Client: The target is a bacterial carboxyltransferase domain-containing protein.

Target sequence: MLHVLPGPRDDWFTADALHTLLTEPYTVTPDSDRVGMRLDGPALERARSGELPSEGMVGGALQVPPTGRPILFLADHPVTGGYPVIAVVRREDLGAAAQARPGDALHFRLA

Starting minibinder: SHKALADSFASDVVAEVKDPKKARKKMRKFLEKNQGELKKSAKFREFLLSSFRKKLAAAVKKAGLSKEEEDRYLEFHEYYLAFFAGV

Backbone model:
Amino acid sequence: MLHVLPGPRDDWFTADALHTLLTEPYTVTPDSDRVGMRLDGPALERARSGELPSEGMVGGALQVPPTGRPILFLADHPVTGGYPVIAVVRREDLGAAAQARPGDALHFRLA
Amino acid sequence: SHKALADSFASDVVAEVKDPKKARKKMRKFLEKNQGELKKSAKFREFLLSSFRKKLAAAVKKAGLSKEEEDRYLEFHEYYLAFFAGV
């Protein structure tokens, strides 16, 4: 169980996408590394189209590329990114998140 | 001045301390509007952090909110500041 704060661009996503993130399991894929974990699960649908300028990135950010599959960034994350962040994992839960292995299911709850 | 702007921001946001959704919207709007200055001035970022922490603590106490609720607001502010400042 990982507690999240709403991301700075949560308004780029439908209400259904936020609900899905908070109710469905997301599975850690084998493509994960120290930079971030690629998660498999229901796609998180955008409510906005258009381009997002490059923005700062933080550990715990759930960034959502156009595929709709979130990437959970970890301690070695890039300084900036170009896809919207739907939510951010609480700092206190980052250690537990980093211990997840491919095939593990992650569950998110609002903090 | 940056200090005066930081104090005004902190006051505006903590006025919504009992409504996290409104407080978060005010944070986002302000930080996005001032993104250029946030990137250029470490001192402005310092004023924002110190002023928000001080005013938030007072507002949390007055509203009877928990330490956990205060910590969530501090974490929001730190994340959003880093996000819009790129640091």
């Amino acid at each position: 169980m990982l507690h999240v704060l709403p991301g700075p661009r949560d308004d780029w996503f439908t209400a259904d996408a936020l609900h899905t993130l908070l109710t469905e399991p997301y599975t850690v894929t084998p493509d994960s590394d120290r930079v971030g974990m690629r998660l498999d699960g229901p796609a998180l649908e955008r409510a906005r189209s258009g381009e997002l300028p490059s923005e700062g990135m933080v550990g715990g950010a759930l960034q959502v590329p156009p595929t709709g599959r979130p990437i959970l960034f970890l301690a070695d994350h890039p300084v900036t990114g170009g896809y919207p962040v739907i939510a951010v994992v609480r700092r206190e839960d980052l250690g537990a998140a980093a211990q997840a292995r491919p095939g593990d299911a992650l569950h998110f709850r609002l903090a | 001045s940056h200090k005066a702007l930081a104090d005004s921001f902190a006051s505006d946001v903590v006025a919504e301390v009992k409504d996290p959704k409104k407080a978060r919207k005010k944070m986002r709007k302000f930080l996005e509007k001032n993104q250029g200055e946030l990137k250029k001035s470490a001192k402005f970022r310092e004023f924002l952090l110190s002023s928000f922490r001080k005013k938030l603590a007072a507002a949390v106490k007055k509203a009877g909110l928990s330490k956990e609720e205060e910590d969530r607001y501090l974490e929001f502010h730190e994340y959003y500041l880093a996000f819009f400042a790129g640091v």

Consultant: All structures and binding effects here are computed estimates, untested by experiment.

Client: In the first round, can the binder's Y79→V variant out-bind the starting design?

Consultant: Yes, it is predicted to. On helix 4, Y79 lies against target L5, V58 and V88 and hydrogen-bonds to the backbone of V89 and R91. Valine keeps only the V88 contact, so the contacts don't explain the gain, though a smaller side chain may fit more easily. This variant becomes the parent sequence.

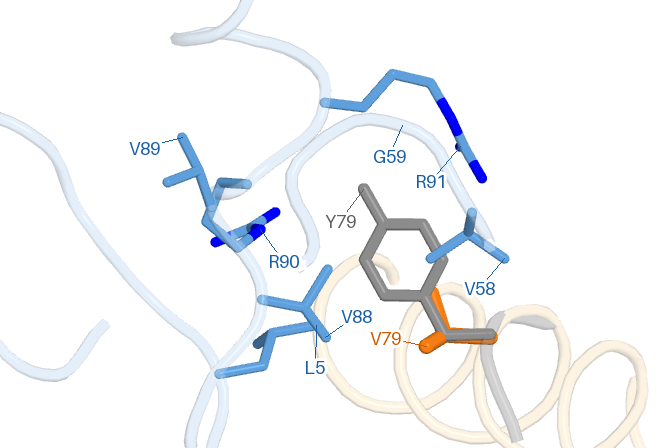
Y79→V near target L5, V58 and V88, with the old side chain gray, the new one orange and target residues blue. The close-ups each come from a single predicted structure, whose polar contacts are dashed; some don't hold up in repeat predictions, and the text doesn't count them.

Client: Is F76→Y a neutral change as far as binding goes?

Consultant: Yes, neutral in the model. Either ring on helix 4 rests against target L5 and P6, and the added hydroxyl finds no partner. F76 stays.

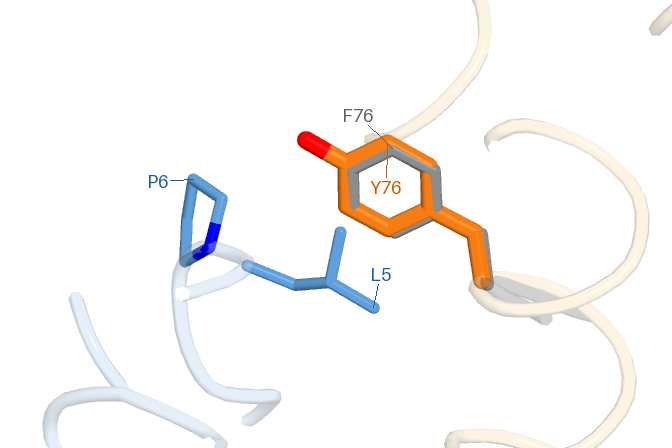
F76→Y beside target L5 and P6.

Client: Is V79→E likely to be harmful to binding?

Consultant: Yes, it is predicted to be very harmful, and no reliable bound arrangement emerges. Valine touches target V88, and burying a charge against that nonpolar side chain is probably costly. V79 stays.

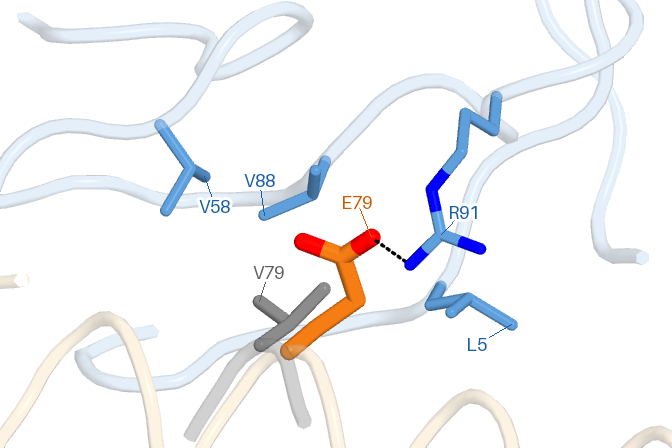
V79→E near target L5, V58, V88 and R91.

Client: How would you characterise the impact of Y80→W on the bound state?

Consultant: Its predicted stability is essentially unaltered. On helix 4, Y80 hydrogen-bonds to the backbone of target P6 and G7. Tryptophan keeps only the P6 bond but extends the packing from G7 and P8 to P6. Elsewhere, binder R24 loses its salt bridge to target D10. Gains and losses may cancel, and Y80 stays.

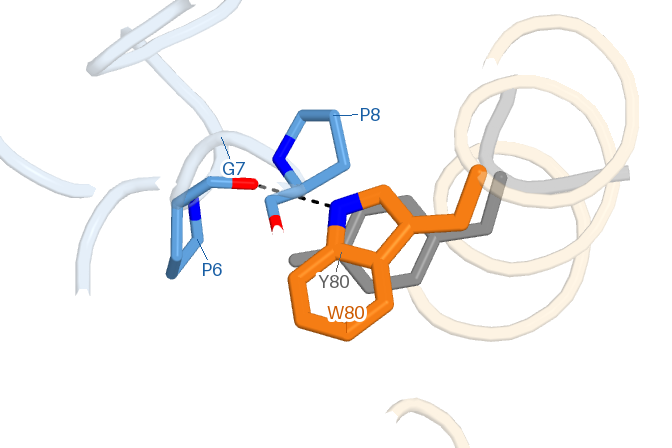
Y80→W beside target P6, G7 and P8.

Client: Can the R24→K variant out-bind the parent sequence?

Consultant: No, the prediction is a tie. From helix 2, lysine still touches target P6 but gives up arginine's salt bridge with D10, suggesting that this bridge adds little. R24 is retained.

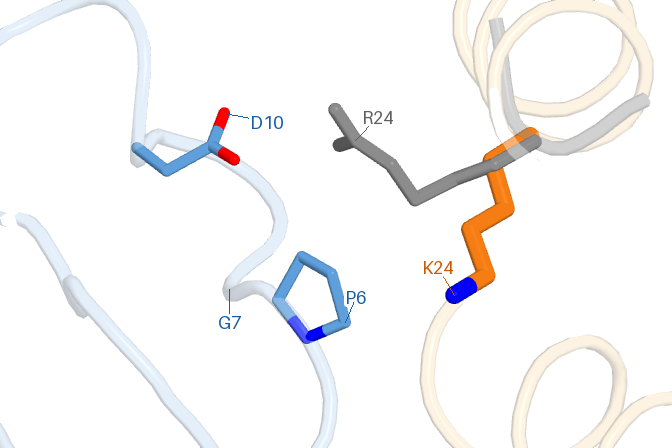
R24→K near target P6, G7 and D10.

Client: Is R28→M a neutral substitution for binding?

Consultant: Yes, it is computed to be neutral. Methionine on helix 2 keeps the contact with target P8 while losing the salt bridges to D10 and D11. A new hydrogen bond from binder R24 to the target's G7 backbone may compensate. R28 stays.

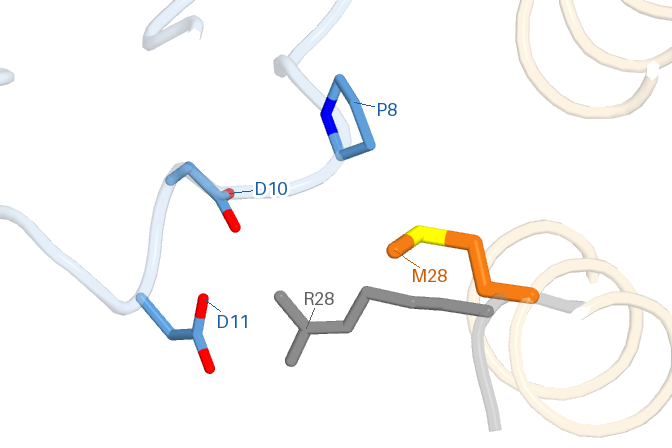
R28→M near target P8, D10 and D11.

Client: Is F83→Y likely to harm binding?

Consultant: No, it is predicted to help. Both rings on helix 4 sit against target P8, E55, G56 and V85, with a backbone hydrogen bond to G56. Tyrosine trades contacts with target M57 and V58 for R9 and adds a hydrogen bond to E55, as does binder Q35. These polar links plausibly explain the gain, and Y83 joins the parent sequence.

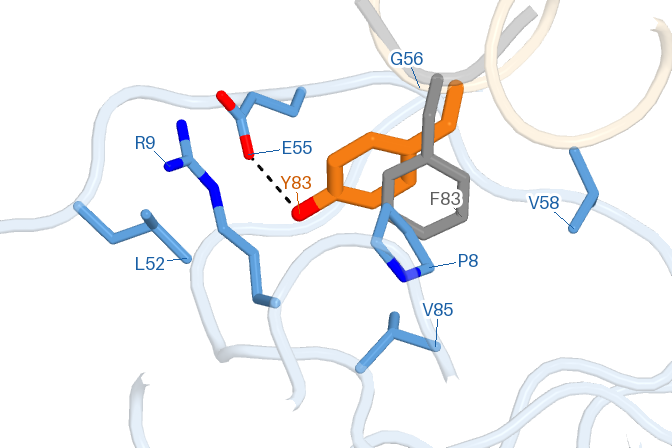
F83→Y among target P8, R9, E55, G56 and V85.

Client: What does F84→K do to the bound state?

Consultant: The modelled state is severely destabilised, with no dependable placement of the binder. F84 on helix 4 covers target P8, and a flexible, charged lysine is presumably a poor replacement for a ring against proline. F84 stays.

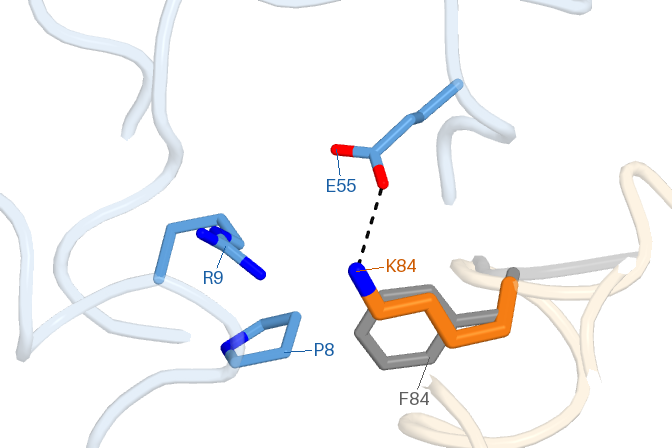
F84→K near target P8, R9 and E55.

Client: Can the Q35→Y variant out-bind the parent sequence?

Consultant: No, it is predicted to fall short. Q35 on helix 2 hydrogen-bonds to target E55, whereas tyrosine makes no lasting contact, and binder Y83 loses its packing against target G56. The slimmer amide seems better placed to reach the acid, and it is kept.

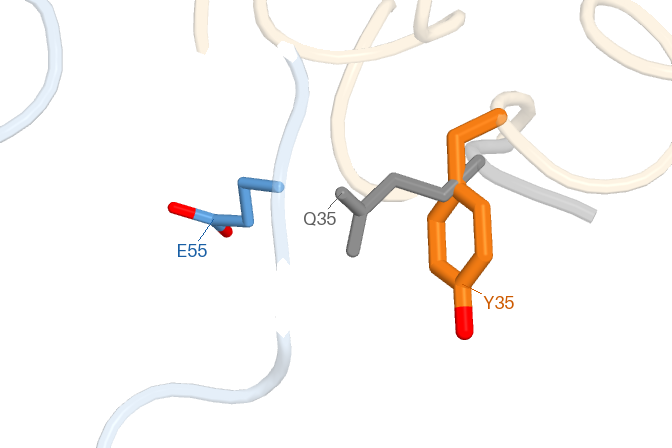
Q35→Y near target E55.

Client: Is Q35→M/F84→M neutral as far as binding goes?

Consultant: No, it's detrimental in the model. M35 only grazes target E55, without the hydrogen bond, and M84 meets target R9 where phenylalanine met P8. Either substitution could be responsible, and neither is carried forward.

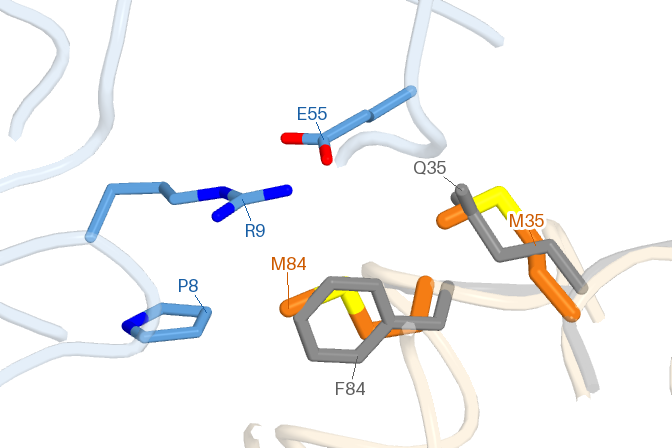
Q35→M/F84→M near target P8, R9 and E55.

Client: Is R72→I/Y80→W likely to be harmful to binding?

Consultant: No, a benefit is predicted. Isoleucine on helix 4 loses arginine's hydrogen bond to the target's A111 backbone but still touches that residue, and it removes a positive charge near target R90. W80 again spans target P6, G7 and P8. Since Y80→W alone is neutral in an earlier round, relief of charge repulsion is a plausible cause, though R72→I is never tried alone. Both enter the parent sequence.

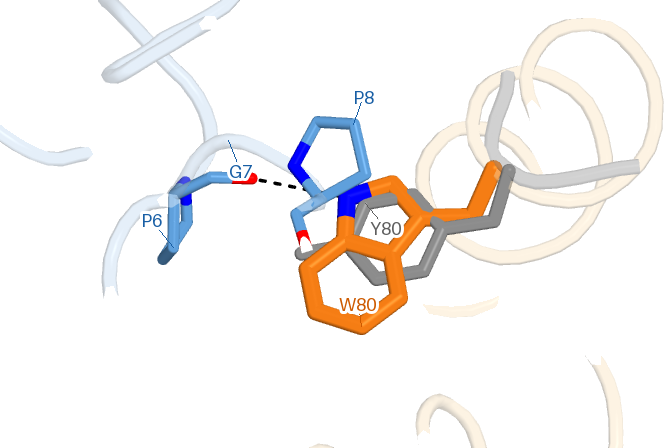
Y80→W alongside target P6, G7 and P8.

Client: How would you characterise the impact of I72→V on the bound state?

Consultant: It is about as stable as before in the model. Valine also reaches target A111 without bringing a charge near R90, so the extra carbon appears dispensable. I72 stays.

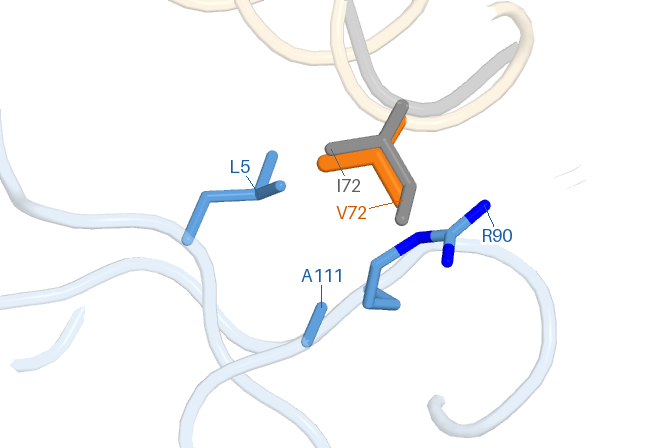
I72→V near target L5, R90 and A111.

Client: Can the W80→F/F84→S variant out-bind the parent sequence?

Consultant: No, its predicted binding falls far short. F80 touches only target P8, losing tryptophan's wider coverage and its hydrogen bond to the P6 backbone. S84 has no persistent contact where phenylalanine met target P8 and R9. Uncovering this loop probably causes the drop, but the blame can't be divided. Neither is kept.

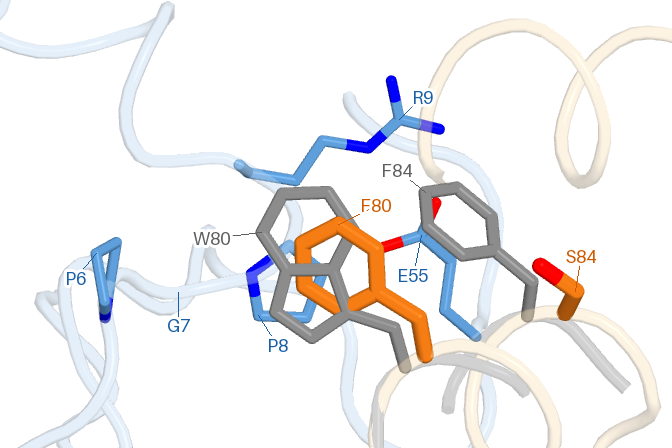
W80→F/F84→S near target P6, G7, P8 and R9.

Client: Is F84→E a neutral change for binding?

Consultant: No, it is predicted to be highly detrimental, leaving no credible complex. Glutamate might seem a partner for target R9, but it removes the ring that lies against P8 and R9. With both charges faring badly here, nonpolar packing looks like the requirement. F84 stays.

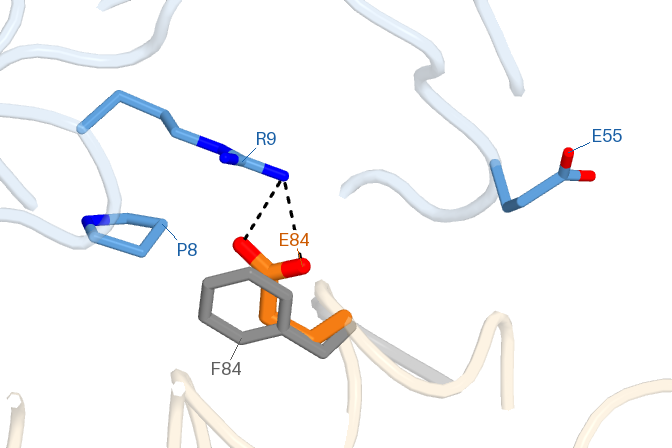
F84→E near target P8, R9 and E55.

Client: Is F76→L likely to harm binding?

Consultant: No, a large improvement is predicted. In this parent sequence, both phenylalanine and leucine only brush target L5 and P6, so the contacts don't account for it. Leucine might let the helix settle better. L76 is carried forward.

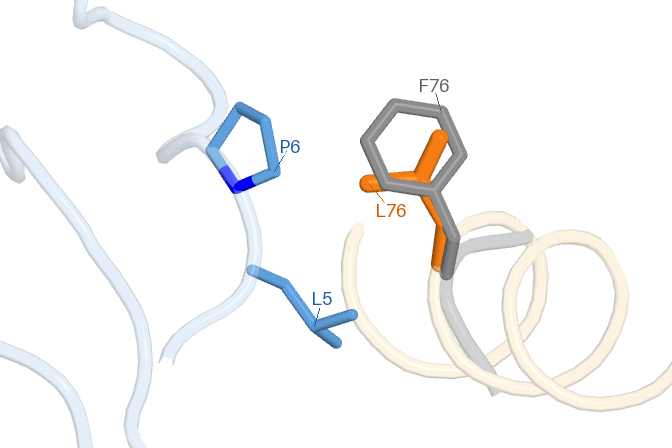
F76→L beside target L5 and P6.

Client: How does L76→W affect the bound state?

Consultant: The modelled bound state is destabilised. Tryptophan skims target L5 and P6 just as leucine does, so again the contacts give no reason, though its bulk may be awkward here. L76 stays.

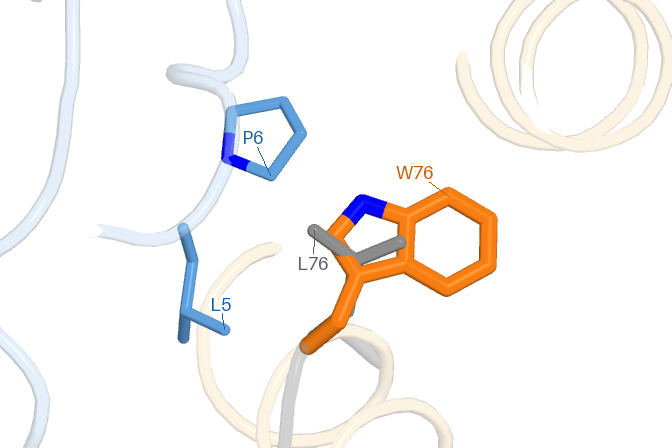
L76→W beside target L5 and P6.

Client: Which design ranks highest overall?

Consultant: The one carrying R72→I/F76→L/Y79→V/Y80→W/F83→Y. It is predicted to bind far better than the start, with a confidently modelled interface.

Its sequence is: SHKALADSFASDVVAEVKDPKKARKKMRKFLEKNQGELKKSAKFREFLLSSFRKKLAAAVKKAGLSKEEEDIYLELHEVWLAYFAGV

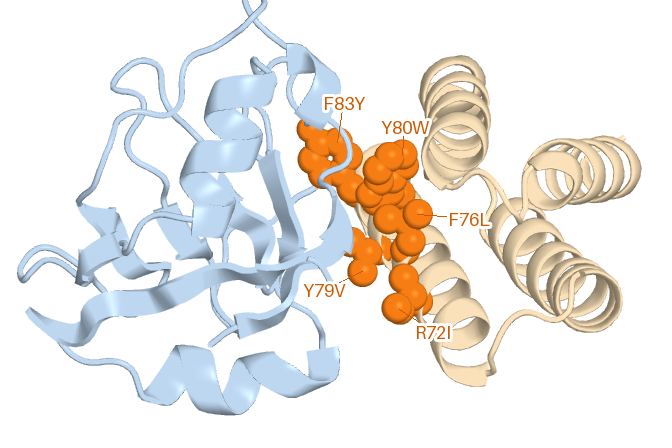
The whole final complex, with the target pale blue, the binder pale orange and side chains that differ from the start as orange spheres.

Client: What does this target want from a binder?

Consultant: The predictions favour aromatic side chains on helix 4 covering the target loop from P6 to R9. That means tryptophan or tyrosine at binder position 80 to hydrogen-bond to the loop's backbone, tyrosine at 83 to reach target E55, and phenylalanine at 84 against target P8. Earlier in that helix they favour modest aliphatic residues: isoleucine or valine at 72, leucine at 76 and valine at 79.

Around this core, glutamine is preferred at binder position 35, facing target E55. Binder E32, E75 and E78 form modelled salt bridges with target R9, R90 and R91 respectively, though no round tests them, while R24→K and R28→M are each tolerated.

The predictions argue against glutamate at binder position 79, either charge at 84, aromatic rings at 35, 76 or 79, and shrinking 80 and 84 together.